Designing an antibody Fv against a bacterial NIPSNAP domain-containing protein

Target sequence: MITVVRTFDVQHGKLQEAIAWATKMAAYQKETGSPSQPSVVRNINGAIDQLYYVVNWESLAIWEEWIKKGRQDPQLQQLLAERDTVFVAETVNLYETVG

Starting Fv, with heavy chain (HC) and light chain (LC) each numbered sequentially: VH: EVQLVESGGVLVKPGGSLKLSCAASGFKFDKFNMSWVRQTPEKRLEWVATIGSDGGKTYYTDDVKGRFTVSRDNARNNLFLQMSHLRSEDTGIYYCSRFSFTLGFEFWGRGTTLTVSS VL: DIQMTQSPTSLSVSVGETVTITCRISENIDDYLAWYQQKEGKSPQLLVYAADFLGDGVPSRFSGSGSGTQYSLKINSLQSEDFGNYYCQHYVSKPWTFGGGTKVEIK

Structure prediction before any mutation:
Amino acid sequence: MITVVRTFDVQHGKLQEAIAWATKMAAYQKETGSPSQPSVVRNINGAIDQLYYVVNWESLAIWEEWIKKGRQDPQLQQLLAERDTVFVAETVNLYETVG
Amino acid sequence: EVQLVESGGVLVKPGGSLKLSCAASGFKFDKFNMSWVRQTPEKRLEWVATIGSDGGKTYYTDDVKGRFTVSRDNARNNLFLQMSHLRSEDTGIYYCSRFSFTLGFEFWGRGTTLTVSS
Amino acid sequence: DIQMTQSPTSLSVSVGETVTITCRISENIDDYLAWYQQKEGKSPQLLVYAADFLGDGVPSRFSGSGSGTQYSLKINSLQSEDFGNYYCQHYVSKPWTFGGGTKVEIK
């Protein structure tokens, strides 16, 4: 199992908009047949301007295929373009389940 | 038509200071993250700094932390790079660029040349 | 830092030939990979984003491919205006890093 964690640095004063965006992204992912439900969480005890989008995938290959298919969907491309107005930076980390 | 015009690059002695400017037009400047990217004499490209659309967040490559400050004036559509404690390794062409999570460094200015030499 | 290794460092080719440039990356970059073209004396220009999408106005003879840790830029039927330097670059996580470049020059 591969856990993909996207960590977003939110623009100053944009936390509500960031949460709204991530909620729309999670709904899109669920509605388009993603095998995993995203978790959207915020940091409350450290970097309070960070938002986390967390998805578990059965394998790296399944995640890569889903990403490639999404690039062909104009609805997803419009939603992804909105990131530039809400976030300053992103970090993507891939984790393998070992226990 | 997006235009980015850098200025302020000159010859500076090591240890010196300099401020670069970038005039932006053809887009809503205050809606976009902006970056500085430099090209060394060996033609290598290096990301230098990024600033959020409202100017509230800044990020730097490790080599320039504590020496360089990126800033912006959204009322005048200008991006700046204040540089201090310049080293010969800072020599290069400095490009202003609009950064996008979708497109990477989508638009590049014409560049301004900084030479750090004694 | 994510290391990016471009190969070859240079190519000597004729107009009409097909060129392939590769970029090997030290980590999986989630296809957040761009290709840039820089002609002599000019600024870099975006060719490809997200591994395989063409930038606006880029001719269809350019194509990107790859996944994971290895990506390629292909130029089919190279034209005289295609000579110059080509760079790969990831934008998945800070710091964003570039490949060392590939010079494509006339044979």

Nothing here has been tested at the bench: the structures and all effects on binding are computed predictions.

1. LC D52R, in CDR-L2, makes the Fv far less likely to bind, by the model. The original aspartate lies at the edge of the interface, just within reach of target R71. With arginine there, the complex cannot be placed reliably. Putting a positive charge beside a helix that already displays K68 and R71 probably causes repulsion.

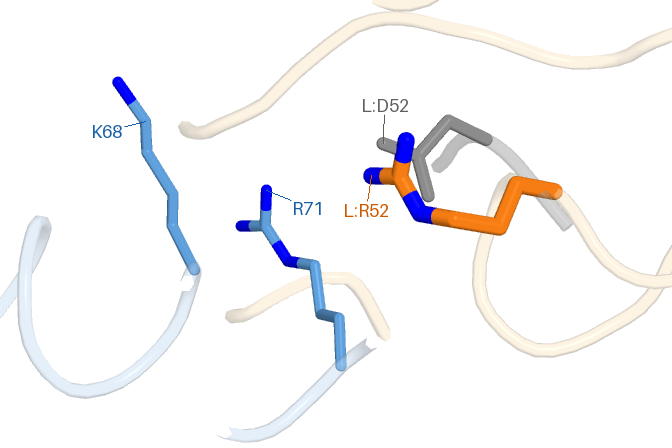
LC D52R near target K68 and R71, with the old side chain in gray, the new one in orange and target residues in blue. Only one of the repeated predictions is pictured each time, with dashes for its possible hydrogen bonds; the text counts only contacts that most of the models share.

2. With LC S93L, in CDR-L3, predicted affinity falls. The serine rests against target T91 and hydrogen bonds to the backbone of target V92, on a strand. The leucine variant has no dependable pose. Its side chain cannot hydrogen bond, which may be a poor match for exposed backbone.

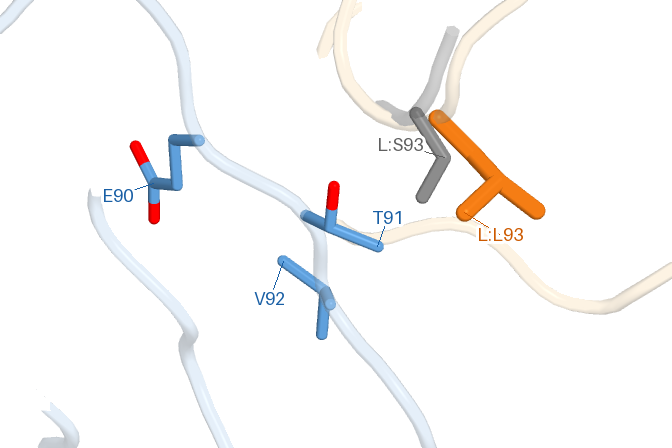
LC S93L beside target E90, T91 and V92.

3. HC G52S, in CDR-H2, has a strongly negative predicted effect. The glycine only grazes target Q11 and V88, yet adding a small side chain leaves the binding mode uncertain. Either space is tight here, or the loop needs a backbone conformation that glycine adopts most easily.

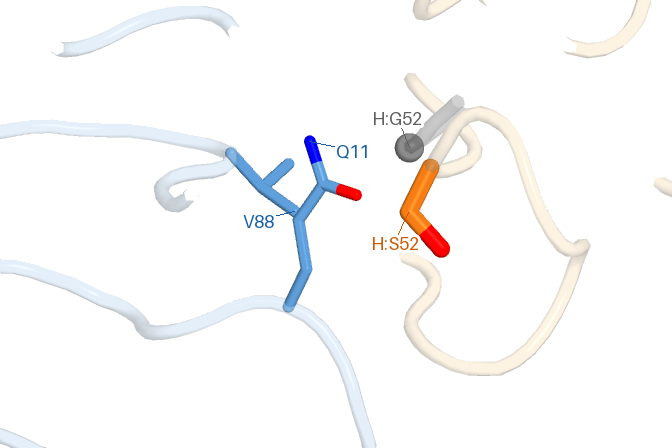
HC G52S with target Q11 and V88.

4. HC F99Y, in CDR-H3, leaves predicted affinity about the same. The phenylalanine brushes target D84, and the tyrosine brushes both D84 and V88, with no hydrogen bond to the target from its hydroxyl. Elsewhere, HC F101 reaches target F8 and LC Y32 bonds to target E90, to no net benefit. The starting design remains the current lead.

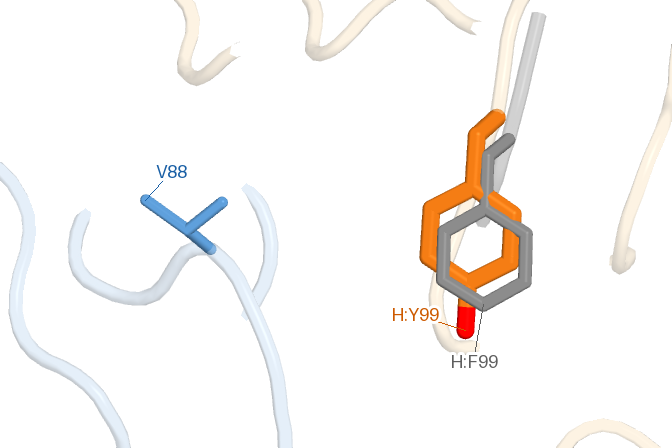
HC F99Y next to target V88.

5. LC V92Y and LC S93T together send predicted affinity sharply down. In the current lead, LC V92 packs against target V92 while LC S93 bonds to that residue's backbone. The variant yields no trustworthy pose. A large ring and a branched side chain could each crowd this close approach to the strand, but their effects cannot be separated.

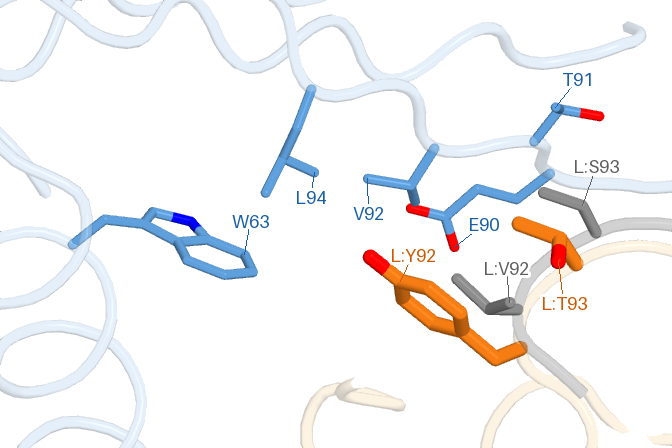
LC V92Y and LC S93T among target W63, E90, T91, V92 and L94.

6. Combining HC G52L with HC S100L makes binding much less likely, by the model, and the complex is again poorly defined. Leucine at HC 100, in CDR-H3, gives up the hydroxyl that hydrogen bonds to target D84. Leucine at HC 52 adds bulk where even serine is poorly tolerated in variant 3, so that replacement might account for the loss by itself.

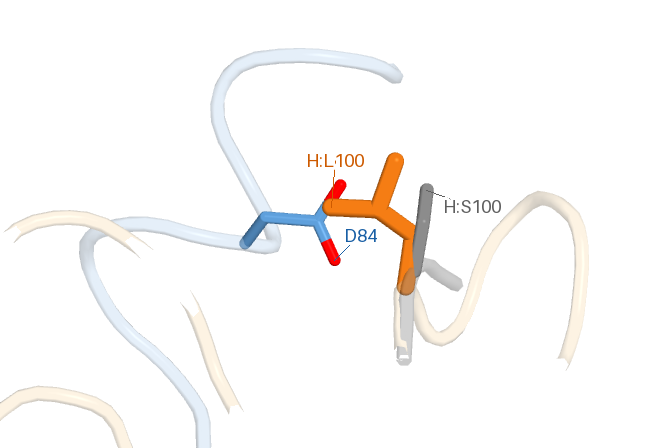
HC S100L near target D84, with the variant superimposed on the earlier design's pose.

7. For LC S93N, the predicted effect is strongly positive. Asparagine keeps the serine's contacts, lying against target T91 and bonding to the backbone of target V92. Nearby, LC Y32 now packs and hydrogen bonds with target E90, although LC D30 comes close to that same acid and LC K94 loses target D9 and A89. The amide may meet the strand with better geometry, but the contacts alone do not explain so large a gain. This variant becomes the current lead.

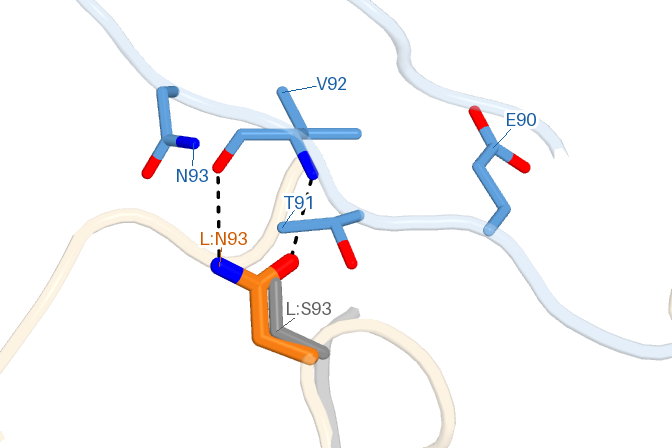
LC S93N alongside target E90, T91, V92 and N93.

8. Predicted affinity drops steeply with LC N93H. Histidine retains the T91 contact and the backbone hydrogen bond, and adds packing on target V92. LC K94 regains its salt bridge to target D9, while LC N28 loses its bond to target E64 and HC Y59 leaves target A89. Evidently the backbone bond is not enough. The ring may be too bulky for a site that seems to prefer a compact polar group, so asparagine stays.

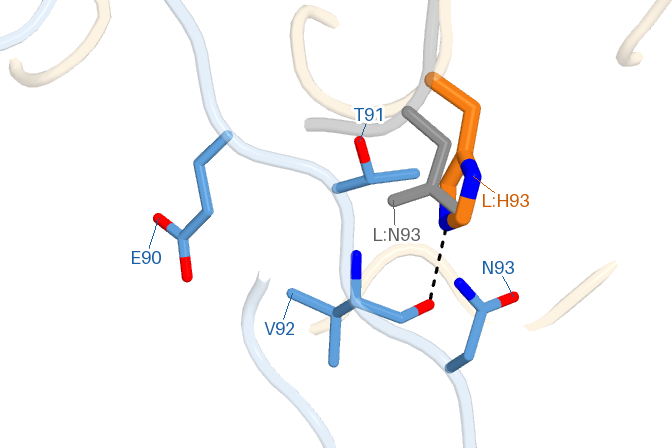
LC N93H alongside target E90, T91, V92 and N93.

9. HC F99Y, now on the asparagine-containing lead, again has a neutral predicted effect. Glancing contact shifts from target D84 to V88, and HC F101 loses a backbone hydrogen bond to target R83. This position appears too peripheral for the hydroxyl to matter, and phenylalanine is kept.

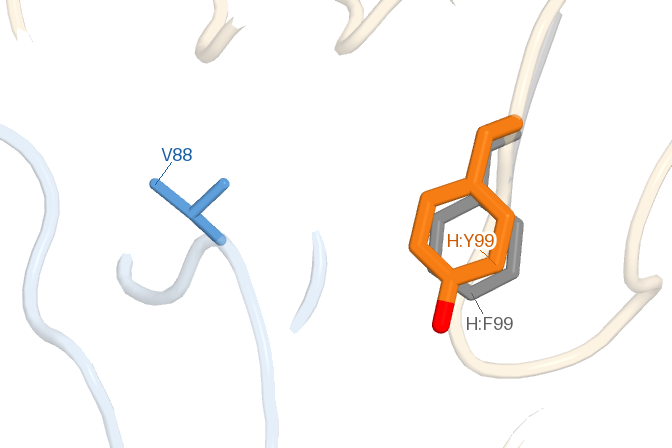
HC F99Y and nearby target V88.

10. The HC S100H variant is less likely to bind, by the model. Like serine, histidine hydrogen bonds to target D84, and it also packs against it. New hydrogen bonds appear at target H12 and N93, but HC N33 loses its bond to the backbone of target F87, and the HC F101 backbone loses its bond to target R83. The larger side chain may keep its partner at the cost of displacing its neighbours.

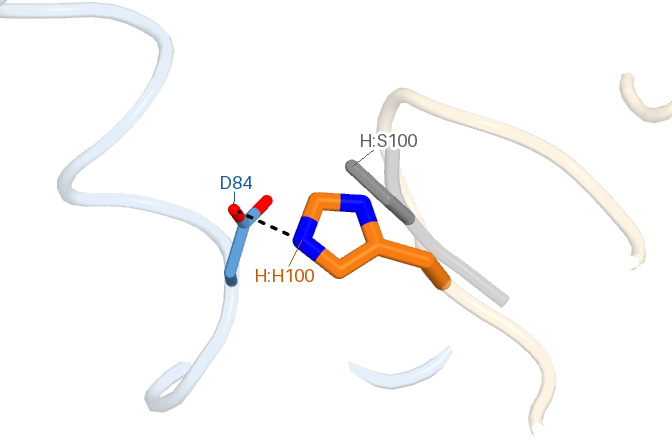
HC S100H facing target D84.

11. With LC D31Y, in CDR-L1, predicted affinity rises. The aspartate packs against target I67 and R71 and forms a salt bridge with R71. Tyrosine gives up the salt bridge and keeps the packing, and its ring plausibly covers the isoleucine and the arginine's long side chain better. HC D54 also gains a hydrogen bond to target H12, and HC N33 and F101 reach target V88 and F8, while a few other contacts lapse. The tyrosine joins the current lead.

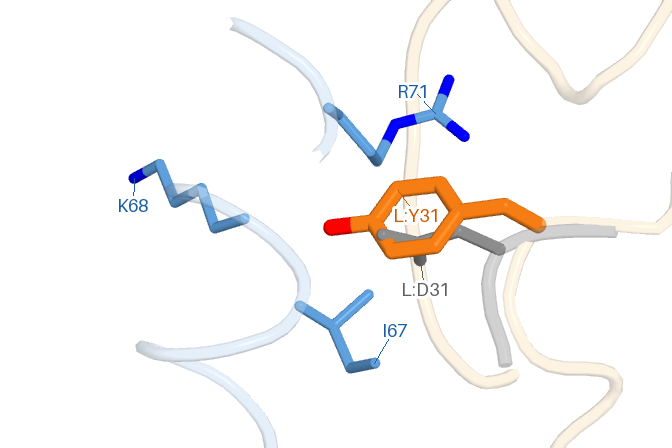
LC D31Y against target I67, K68 and R71.

12. The pair HC S53L and HC F101L has a positive predicted effect. In CDR-H2, L53 preserves the backbone hydrogen bond to target Q11 and adds packing on Q11 and T85. In CDR-H3, L101 keeps the backbone bond to target D84 and the packing on R83, D84, V88 and A89, exchanging F8 and E90 for F87. HC T102 switches its hydrogen bond from target D84 to R83, HC K57 moves from target V88 to H12, and HC Y59 loses its bond to target D9. Better nonpolar fit is a reasonable explanation, though neither leucine can be credited alone. Both are carried forward.

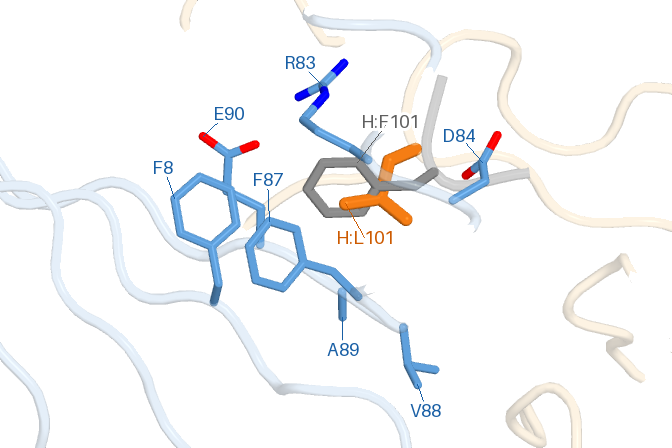
HC F101L amid target F8, R83, D84, F87, V88, A89 and E90.

13. HC D54S with HC L101F lowers predicted affinity. D54, in CDR-H2, packs and hydrogen bonds with target H12, which the shorter serine hardly reaches. The restored phenylalanine picks up target E90 and keeps its backbone bond to D84, but no longer packs on that residue. HC K57 also leaves H12, and HC T102 loses its bond to target R83. The weaker hold on H12 may contribute, as may the returning ring.

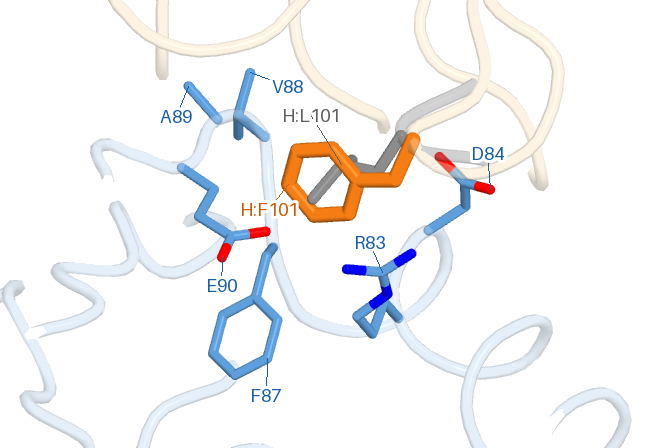
HC L101F amid target R83, D84, F87, V88, A89 and E90.

14. Binding becomes less likely, by the model, with HC T102P and LC Y32W. In the current lead, both residues hydrogen bond to target R83, and Y32 also bonds and packs with target E90. Proline only skims target A81, R83 and D84, while tryptophan leans on R83 without those polar links and loses E90. Removing the hydroxyls probably leaves these charged residues less well satisfied, though the share of each replacement is unknown.

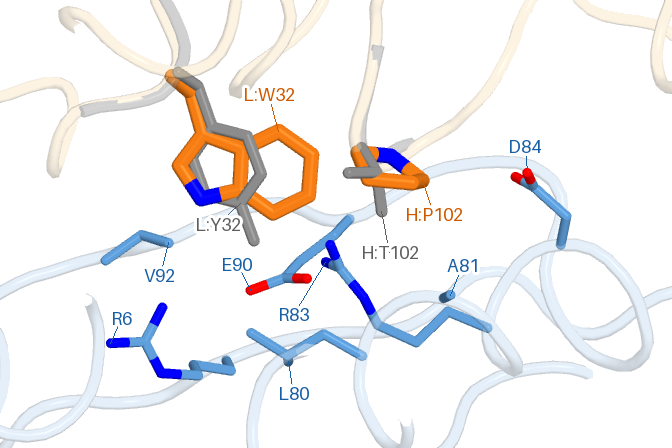
LC Y32W and HC T102P with target R6, L80, A81, R83, D84, E90 and V92.

15. HC G52M and LC Y31E give a large fall in predicted affinity. Methionine packs against target Q11, H12 and V88, but its neighbours let go: HC N33 of the target F87 backbone, HC L53 of T85 and HC K57 of H12. This fits the idea that any side chain at HC 52 disturbs the loop. Glutamate restores a salt bridge to target R71 but abandons I67, and LC D30 ends up near the like charge of target E90. Either replacement could be costly.

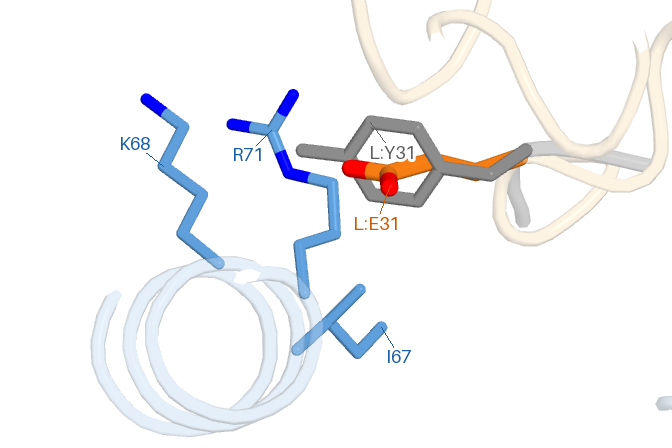
LC Y31E against target I67, K68 and R71.

16. For HC D54F with HC L101F, the predicted effect is negative. F54 gives up target H12 and lies against K14 instead. F101 keeps the leucine's contacts and adds target F8 and E90, yet HC K57 loses H12 and HC T102 loses R83. As in variant 13, the loss of aspartate and the return of phenylalanine come together, so neither can be singled out. The current lead is unchanged.

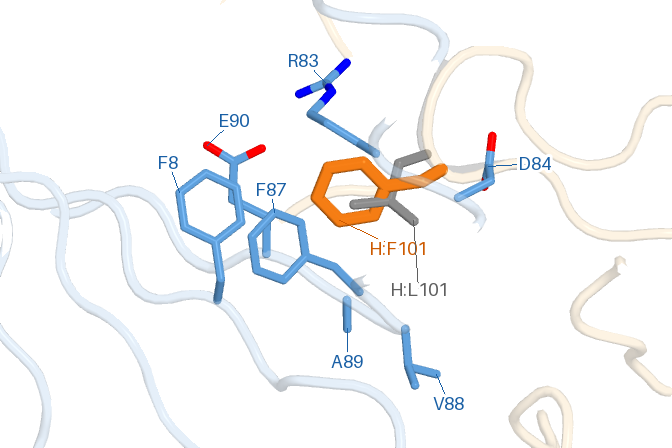
HC L101F amid target F8, R83, D84, F87, V88, A89 and E90.

The best design overall is variant 12, carrying LC S93N, LC D31Y, HC S53L and HC F101L. Its interface is modelled with confidence, and it is predicted to be far more likely to bind than the starting Fv.

Final sequence: VH: EVQLVESGGVLVKPGGSLKLSCAASGFKFDKFNMSWVRQTPEKRLEWVATIGLDGGKTYYTDDVKGRFTVSRDNARNNLFLQMSHLRSEDTGIYYCSRFSLTLGFEFWGRGTTLTVSS VL: DIQMTQSPTSLSVSVGETVTITCRISENIDYYLAWYQQKEGKSPQLLVYAADFLGDGVPSRFSGSGSGTQYSLKINSLQSEDFGNYYCQHYVNKPWTFGGGTKVEIK

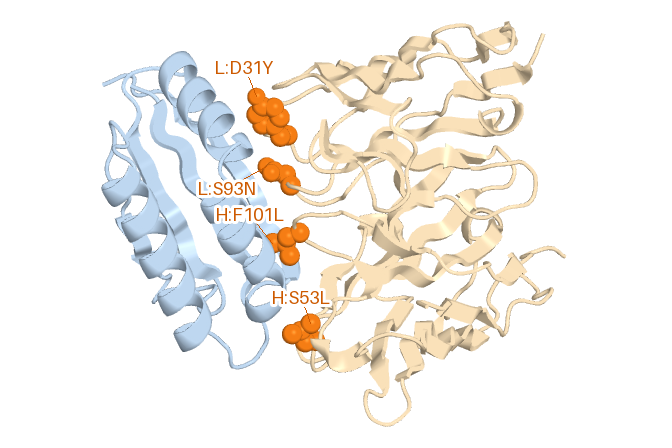
The final complex, with the target in pale blue, the Fv in pale orange and the side chains that differ from the start as orange spheres.

Along the target's T91 and V92 strand, the predictions favor a compact polar side chain that can bond to backbone. Asparagine at LC 93 gives the largest predicted gain, with valine retained beside it, whereas leucine and histidine fare worse than the residues they replace. On the helix bearing target I67 and R71, they favor tyrosine over aspartate at LC 31. They also favor aspartate over arginine at LC 52, where it forms a salt bridge with R71 in the final model.

Around target R83, D84 and E90, the favored design offers hydroxyls from HC S100, HC T102 and LC Y32. HC L101 covers the adjoining F87, V88 and A89, and HC L53 packs on Q11 and T85, although the support for these leucines comes only from paired replacements. HC N33 bonds to target Q11 and HC D54 to H12. Salt bridges from HC K57 to target D49, LC D30 to target R6 and LC K94 to target D9 also feature, though no variant tests them directly.

The predictions argue against replacing the glycine at HC 52, adding bulk at HC 100, or trading these hydrogen-bonding side chains for nonpolar ones, while HC 99 accepts phenylalanine and tyrosine equally. Extra contacts alone are a poor guide here, since several larger residues touch more of the target and still belong to variants with lower predicted affinity.